# Nanobody edits at the surface of a putative phosphate transport regulator

The target is a putative phosphate transport regulator from Thermotogota.

Target sequence: MPRLIDKLFPKESPLRLLKEHADLVLKASSYLPEALELYFEGDLKKITVMSKEVEELERQADDIKARIRASYMKLKFVYFEKSDLMTILHKADSVIDGVDDVLKILQMNSVEGLEKTDIPKNFISLGEDSFKSVQLMHDLIKTLLDIVESSFAPKEIGKEVKEIDELENYEFDTDVRSVELGKMLYAQKNRMNPVDILYLEKLTTTISDIADSAENVAEAILMVIKS

Starting nanobody, numbered sequentially along the chain: EVQLVESGGGLVQPGGSLRLSCAASGFTFNNNFYIGWVRRAPGKGEELVARIQIFGGRTSYADSVKGRFTISADISKNTAYLQMNSLRVEDTAVYYCAKSTRLLLRRDVEADYWGQGTLVTVSS

A model of the two together, with the target as the first chain:
């Protein structure tokens, strides 16, 4: 059955479209753990297929962005400032851009000799951390819709604040794992080609930047609900 | 308390079919986690035969079972399934359901929770 917000805020509303954009971002980010597993198993053909699937999701997200811009320009009555909505959208879009970047980086170079180390398992865990951060971001955007539907009910605002705190704490834990992975990479400095270390460091930061982008969405939402 | 309860094992002739179920309690199928089926044959180590990412429904299979086994999940019943077709004698094993918030790796399965297992015997 359609929800009350669907009847009051049809699918062409900017905030409903923001949720649809976030659905695509979440779906793209769900590829991260398996893409990293396939990379360390050497199955680059499947990574190429995944990269094309993420490109299609990105194209769909771009279409929604255009519809949000068009819809928002026509509204006489808006829930909050146009610039605030566009800031949230821009930061959420950085998340799917980051996922696309990871998949492209995985296709650039092959690193041998890591099977006896914990490096692959920790990369996969970092990818899962970033995916979880995007899931928490998606929850924030969904709760933002609930806030508007309830005419800014204190209960819904309180829920959003708690969810923002959860994402910020989770992003902190992701940063700790990224540092641990960096230490594992430098521990290989006497065994491993320095170019491969630099490549894996770039991969590490690109993955962890996805979680940071999700936290940036949380910050943007917090500024909206506190005003 | 998280619990996984497997059922559907038994004796079957080669070429036959079985469907295993993994009923979950203590959590719901509404978050990012993985359910997998791991088997231990007599005198052999663990093999991850199938896994499903609950969010998105993506599945993967061991080469030894690809095309014959299908993993699925029913969110409304909080249950995962393994449909096993064209069974072979070498499929004889104890089958375990596993749940993890981390990807269930093919080479080194580490799961947060394991079921008790259900025996599948394939013989003439």
């Amino acid at each position: 059955m359609p929800r009350l917000i669907d009847k009051l805020f049809p699918k062409e509303s900017p905030l409903r479209l923001l949720k649809e954009h976030a659905d695509l971002v979440l779906k793209a980010s769900s590829y991260l753990p398996e893409a990293l597993e396939l990379y360390f198993e050497g199955d680059l053909k499947k990574i190429t297929v995944m990269s094309k699937e993420v490109e299609e999701l990105e194209r769909q997200a771009d279409d929604i962005k255009a519809r949000i811009r068009a819809s928002y320009m026509k509204l006489k009555f808006v829930y909050f400032e146009k610039s605030d909505l566009m800031t949230i959208l821009h930061k959420a879009d950085s998340v799917i851009d980051g996922v696309d970047d990871v998949l492209k980086i995985l296709q650039m170079n092959s690193v041998e000799g890591l099977e006896k180390t914990d490096i692959p398992k920790n990369f996969i865990s970092l990818g899962e951390d970033s995916f979880k951060s995007v899931q928490l971001m998606h929850d924030l955007i969904k709760t933002l819709l609930d806030i508007v539907e309830s005419s800014f009910a204190p209960k819904e605002i309180g829920k959003e604040v708690k969810e923002i705190d959860e994402l910020e704490n989770y992003e902190f834990d992701t940063d700790v794992r990224s540092v641990e992975l960096g230490k594992m990479l430098y521990a290989q400095k006497n065994r491993m080609n320095p170019v491969d270390i630099l490549y894996l460091e770039k991969l590490t930061t690109t993955i962890s930047d996805i979680a940071d982008s999700a936290e940036n969405v949380a910050e943007a939402i917090l500024m909206v609900i506190k005003s | 308390e998280v619990q996984l309860v497997e059922s559907g094992g038994g004796l079957v002739q080669p070429g036959g079919s079985l469907r295993l179920s993994c009923a979950a309690s203590g959590f719901t199928f509404n978050n990012n986690f993985y359910i997998g089926w791991v088997r231990r044959a007599p005198g052999k180590g663990e093999e991850l035969v199938a896994r499903i990412q609950i969010f998105g429904g993506r599945t993967s299979y061991a080469d030894s079972v690809k095309g014959r086994f299908t993993i699925s999940a029913d969110i409304s019943k909080n249950t995962a399934y393994l449909q096993m077709n064209s069974l072979r004698v070498e499929d004889t094993a104890v089958y375990y359901c596993a749940k993890s918030t981390r990807l269930l790796l093919r080479r080194d399965v580490e799961a947060d929770y394991w079921g008790q297992g259900t025996l599948v015997t394939v013989s003439s």

All structures and binding outcomes are computational estimates, and none has been measured.

## CDR3 and neighbouring loops

Trial 1 makes the binder edits Y34F, L103Y and R107H. Leu103 lies against target Pro33, Glu37 and Ile124, with a backbone hydrogen bond to target Glu128, while Tyr34 and Arg107 make only glancing contact. As modelled, the variant may well bind less tightly than the parent sequence, which is retained. Binder Tyr103 keeps leucine's contacts and adds a hydrogen bond to target Glu37, but the binder's Gln53 hydrogen bond and Asp108 salt bridge disappear. Other contacts are gained, so the cause is unclear.

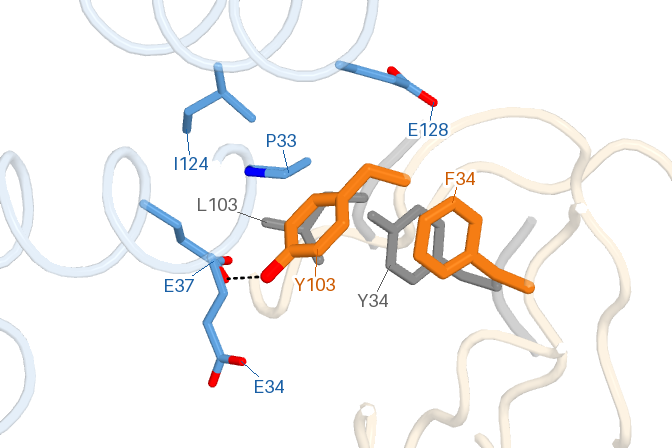
L103Y and Y34F near target Pro33, Glu34, Glu37, Ile124 and Glu128, with old side chains gray, new ones orange and target residues blue. Here and below, any dashes link polar atoms that lie close in one sampled model; the description keeps to bonds found in a majority of the models.

Trial 2 makes L105R, replacing a leucine that rests on target Glu37 and Ile124. On this prediction, L105R would make binding stronger, and it enters the parent sequence. The arginine lies along target Lys121 and Ile124. Its length may suit this surface, but the contacts do not explain the gain: it brings positive charge near Lys121, which loses its salt bridge to binder Asp108.

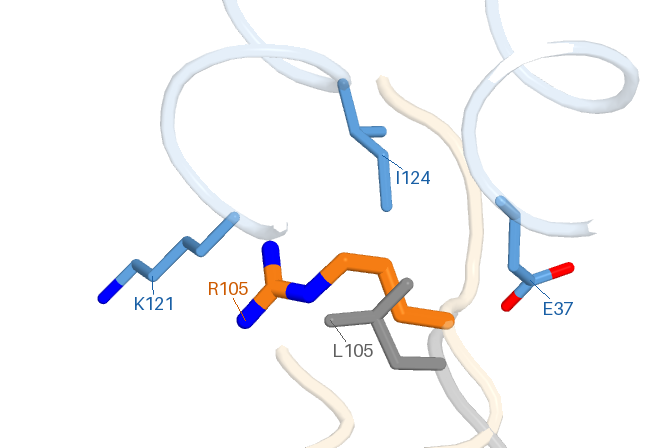
L105R beside target Glu37, Lys121 and Ile124.

Trial 3 combines N32F, R102F and R106F. Binder Asn32 touches target Phe131 and Gln135, Arg102 forms salt bridges with target Glu128 and Asp129, and Arg106 does so with target Glu37 and Glu41. For this binder, the combination is predicted to hinder binding, and it is dropped. Binder Phe32 reaches target Leu26, Ser30 and Phe131, but neither CDR3 phenylalanine can pair with an acid. Lost charge pairing plausibly outweighs the added packing.

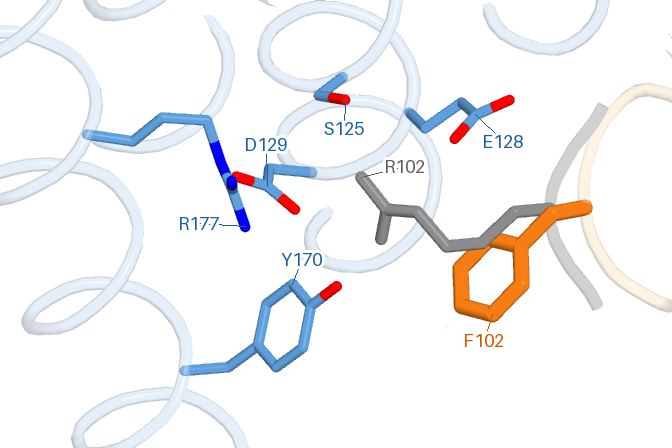
R102F with target Ser125, Glu128, Asp129, Tyr170 and Arg177.

Trial 4 combines N32F, Q53R and R106L. Binder Asn32 and Arg106 have the contacts just described, and Gln53 in CDR2 hydrogen-bonds to the backbone of target Ser30. The variant is predicted to bind far less tightly than the parent sequence and is discarded. It cannot be placed reliably on the target, so its contacts are unknown. Removing the Arg106 salt bridges may again contribute, although N32F is also common to both trials.

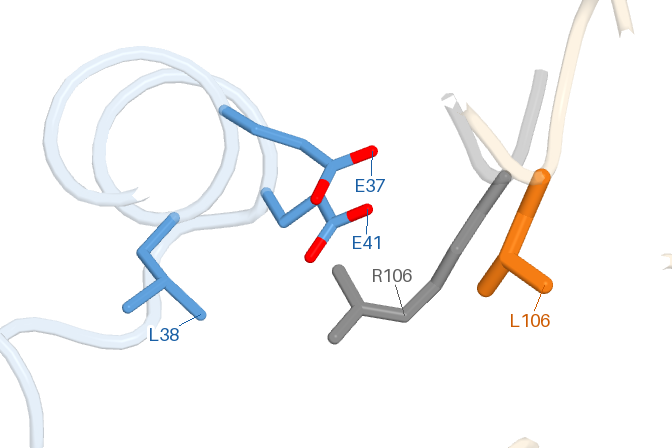
R106L, overlaid on the parent sequence's pose, with target Glu37, Leu38 and Glu41.

Trial 5 makes R102K. Besides its salt bridges, binder Arg102 bonds to the backbone of target Ser125 and sits near the positive target Arg177. On this prediction, R102K would leave binding about the same, and arginine stays. The lysine keeps only the packing against target Glu128. The arginine's polar contacts therefore seem to add little, perhaps because repulsion from Arg177 offsets them.

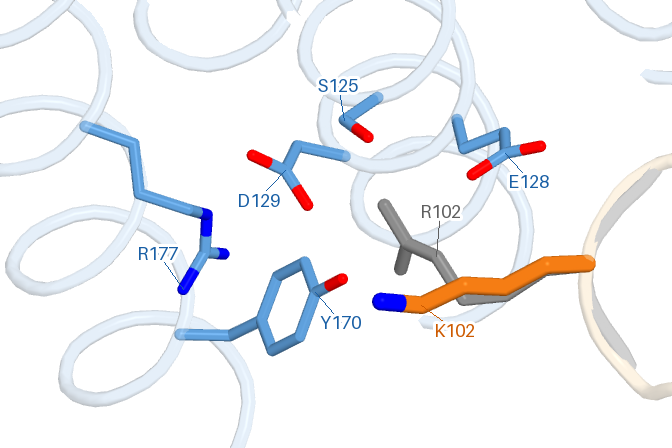
R102K with target Ser125, Glu128, Asp129, Tyr170 and Arg177.

## CDR1 and CDR2 near target Leu26

Trial 6 combines F29L, F55L and R105T. Binder Phe29 has no stable target contact, Phe55 covers target Leu26, Lys27 and Ser30, and Arg105 lies along target Lys121 and Ile124. For this binder, the edits are expected to hinder binding and are not kept. Leu55 touches only target Leu26, and Thr105 merely grazes target Glu37. Shortening both side chains may cost packing, though neither edit is isolated.

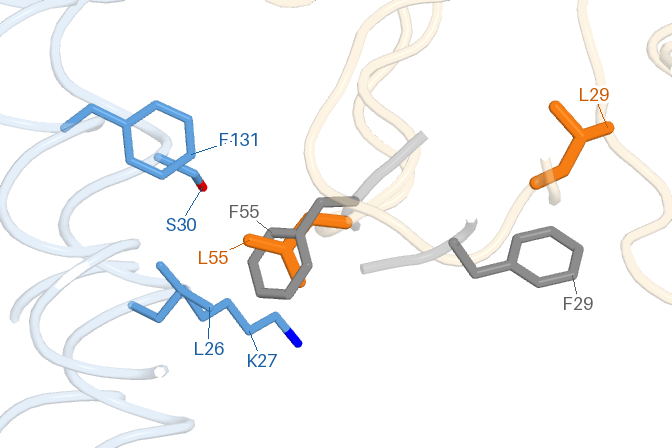
F55L and F29L, shown with target Leu26, Lys27, Ser30 and Phe131.

Trial 7 combines N31D, F33D and F55L. Binder Asn31 and Phe33 in CDR1 make no lasting target contact, and Phe55 sits as before. As modelled, this variant may well bind more tightly than the parent sequence, and all three edits are carried forward. Leu55 now meets target Leu26, Ser30 and Phe131, a largely nonpolar patch suited to leucine. Neither aspartate engages the target, so any contribution from them is probably indirect, through loop shape or overall charge. F55L occurs in both a loss and a gain and cannot be credited alone.

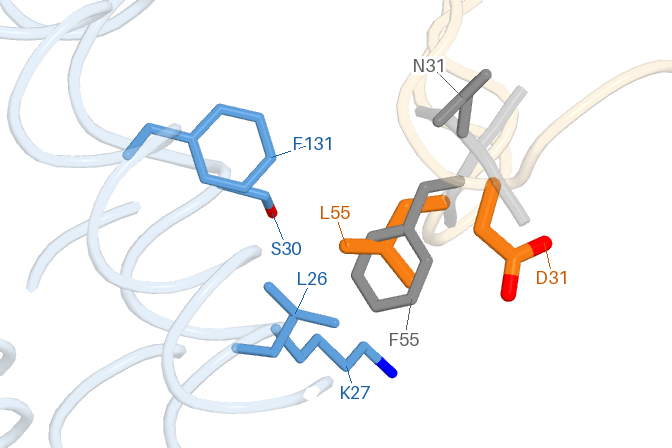
F55L and N31D, shown with target Leu26, Lys27, Ser30 and Phe131.

## The centre and edge of the CDR3 contact

Trial 8 combines R58S, L103G and R106Q. Binder Arg58 in CDR2 bonds to the backbone of target Ser30, leans on target Tyr31 and pairs with target Glu34. Leu103 covers target Pro33 and Glu37, and Arg106 pairs with target Glu37 and Glu41. On this prediction, the edits would make binding much weaker, and they are rejected. No dependable binding geometry emerges. The likely cause is the joint removal of salt bridges and central nonpolar packing.

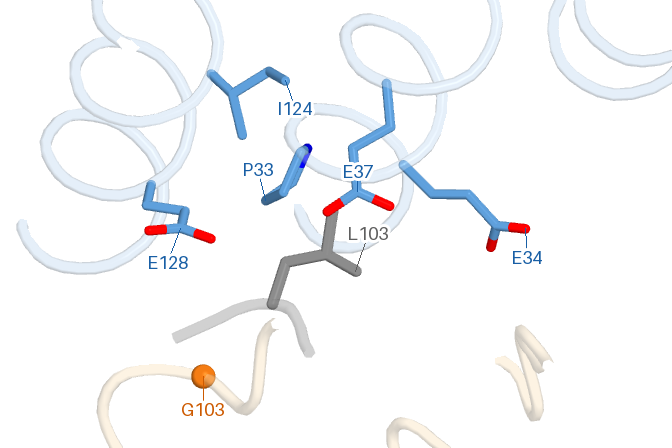
L103G with target Pro33, Glu34, Glu37, Ile124 and Glu128.

Trial 9 combines L103P, V109I and E110T. Alongside its packing, binder Leu103 makes the backbone bond to target Glu128. Val109 has no regular target partner, and Glu110 brushes target Lys121. For this binder, the set is predicted to hinder binding severely and is dropped. The modelled complex is too uncertain to give contacts. Proline is a reasonable suspect, since it lacks a backbone amide hydrogen to donate and restricts loop shape.

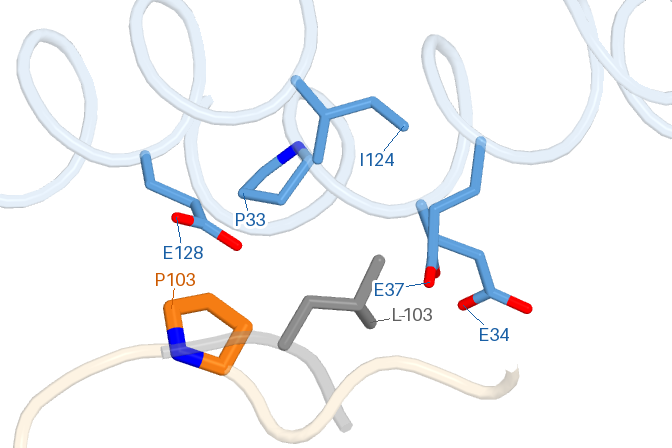
L103P with target Pro33, Glu34, Glu37, Ile124 and Glu128.

Trial 10 combines F29L, R107G and E110R. Binder Phe29 lacks a stable contact, while Arg107 and Glu110 skim target Glu115 and Lys121, respectively. The variant is expected to bind about as tightly as the parent sequence, which stands. None of the new residues engages the target, suggesting tolerant positions. Binder Arg105 gains hydrogen bonds to target Ser125 and the Lys121 backbone, plus a salt bridge to target Glu128, without evident net benefit.

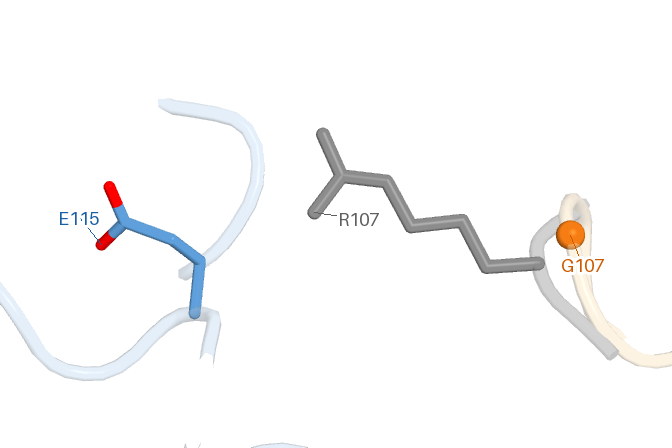
R107G near target Glu115.

## The loops facing target Lys27, Ser30 and Glu34

Trial 11 combines I54L, G56Q and E110T. Binder Ile54 and Gly56 in CDR2 have no persistent target contacts, and Glu110 only skims target Lys121. On this prediction, the edits would make binding stronger, and all three join the parent sequence. Gln56 rests against target Lys27 and hydrogen-bonds to target Ser30, whereas Leu54 and Thr110 remain unengaged. Binder Tyr34 gains a hydrogen bond to target Glu34 as binder Arg51 loses its salt bridge there, and binder Asn32 and Gln53 lose hydrogen bonds. Glutamine's polar reach is a plausible source of the gain, but it is not tested alone.

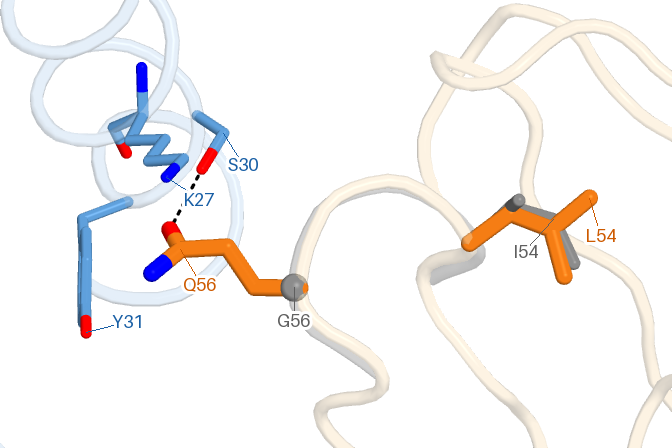
G56Q and I54L with target Lys27, Ser30 and Tyr31.

Trial 12 makes Y34L, replacing the CDR1 tyrosine that now both packs against and hydrogen-bonds to target Glu34. For this binder, Y34L is computed to hinder binding greatly, so tyrosine stays. The variant has no trustworthy placement on the target. Leucine lacks both the ring and the hydroxyl, either of which may support this contact or the surrounding loops.

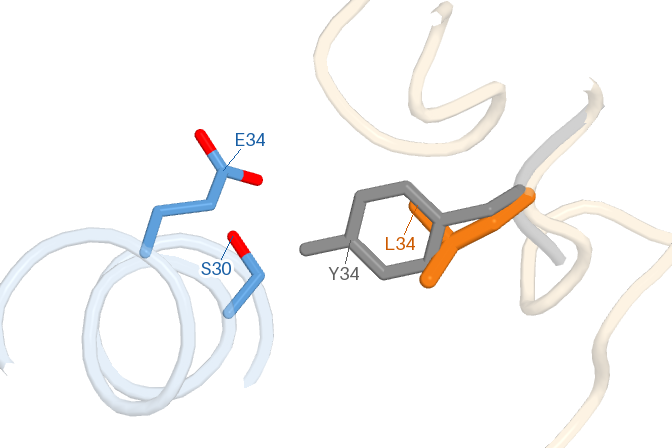
Y34L, overlaid on the parent sequence's pose, with target Ser30 and Glu34.

## The target surface from Lys121 to Gln135

Trial 13 makes R105N. Binder Arg105 now hydrogen-bonds to target Ser125 and the Lys121 backbone, lies across target Ile124 and pairs with target Glu128. Taken alone, the edit is predicted to give looser binding than the parent sequence, and it is not kept. The asparagine makes only marginal contact with target Glu37 and Ile124. It probably lacks the length and charge to replace arginine, consistent with the earlier preference for arginine over leucine.

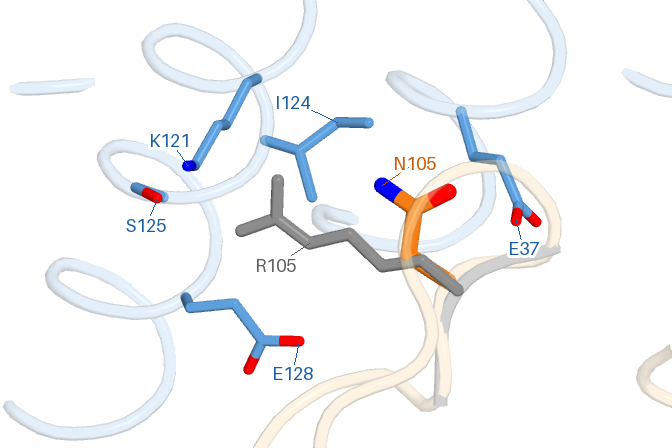
R105N with target Glu37, Lys121, Ile124, Ser125 and Glu128.

Trial 14 makes N32Y in CDR1, where the asparagine rests on target Gln135. On this prediction, N32Y would make binding essentially no different, and the parent sequence is unchanged. The tyrosine keeps that contact and also reaches target Leu26, suggesting that extra packing here is worth little.

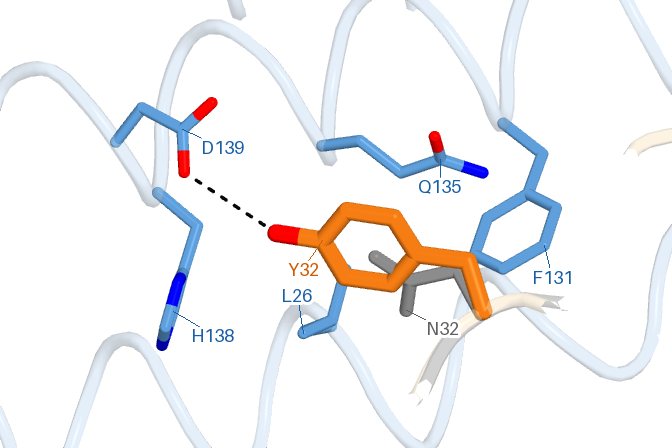
N32Y with target Leu26, Phe131, Gln135, His138 and Asp139.

Trial 15 makes N32T, replacing the same asparagine beside target Gln135. For this binder, N32T is predicted to be roughly binding-neutral and is not adopted. The threonine touches target Leu26, Phe131 and Gln135 and hydrogen-bonds to the last. With small and large side chains faring alike, this position appears permissive.

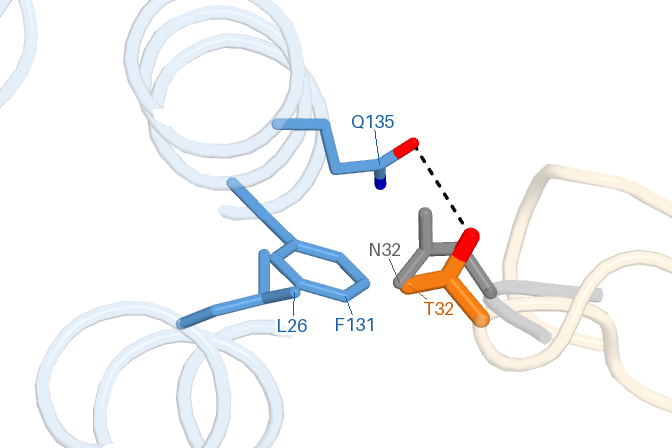
N32T with target Leu26, Phe131 and Gln135.

## The whole interface

The best design is that of trial 11, carrying N31D, F33D, I54L, F55L, G56Q, L105R and E110T. Its interface is modelled with confidence, and its predicted binding is far better than that of the starting nanobody.

Final sequence: EVQLVESGGGLVQPGGSLRLSCAASGFTFNDNDYIGWVRRAPGKGEELVARIQLLQGRTSYADSVKGRFTISADISKNTAYLQMNSLRVEDTAVYYCAKSTRLLRRRDVTADYWGQGTLVTVSS

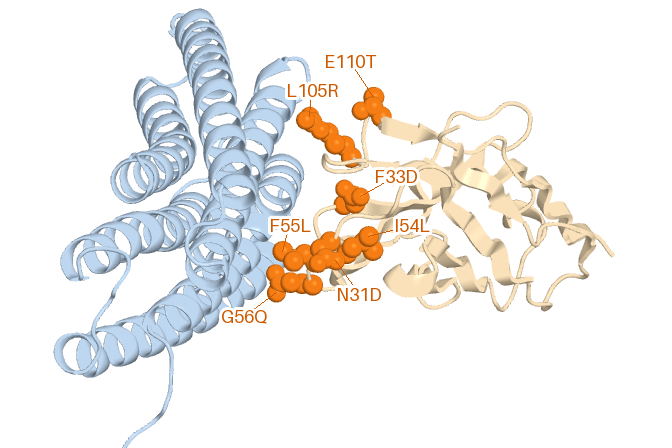
The final complex, with the target pale blue, the binder pale orange and side chains that differ from the start as orange spheres.

The predictions favor a binder that meets this target's helical glutamates with long, positive side chains. Binder Arg105 reaches target Glu128 and is preferred to leucine and asparagine in single edits. Binder Arg106 pairs with target Glu37 and Glu41, and binder Arg58 with target Glu34, though both are tested only in combinations. Binder Arg51 also pairs with target Glu37 but is never edited.

Around these charges, the predictions favor tyrosine at binder position 34, against target Glu34. Combined edits also point to leucine at 103, over target Pro33 with its backbone bonded to target Glu128, and to a nonpolar Leu55 and hydrogen-bonding Gln56 facing target Leu26, Lys27 and Ser30. Binder positions 32, 102, 107 and 110 tolerate some change, and added contacts at 32 bring no predicted gain. The changes to avoid are leucine at 34, a short neutral residue at 105, and combinations that remove Arg58 or Arg106 or put glycine, proline or tyrosine at 103.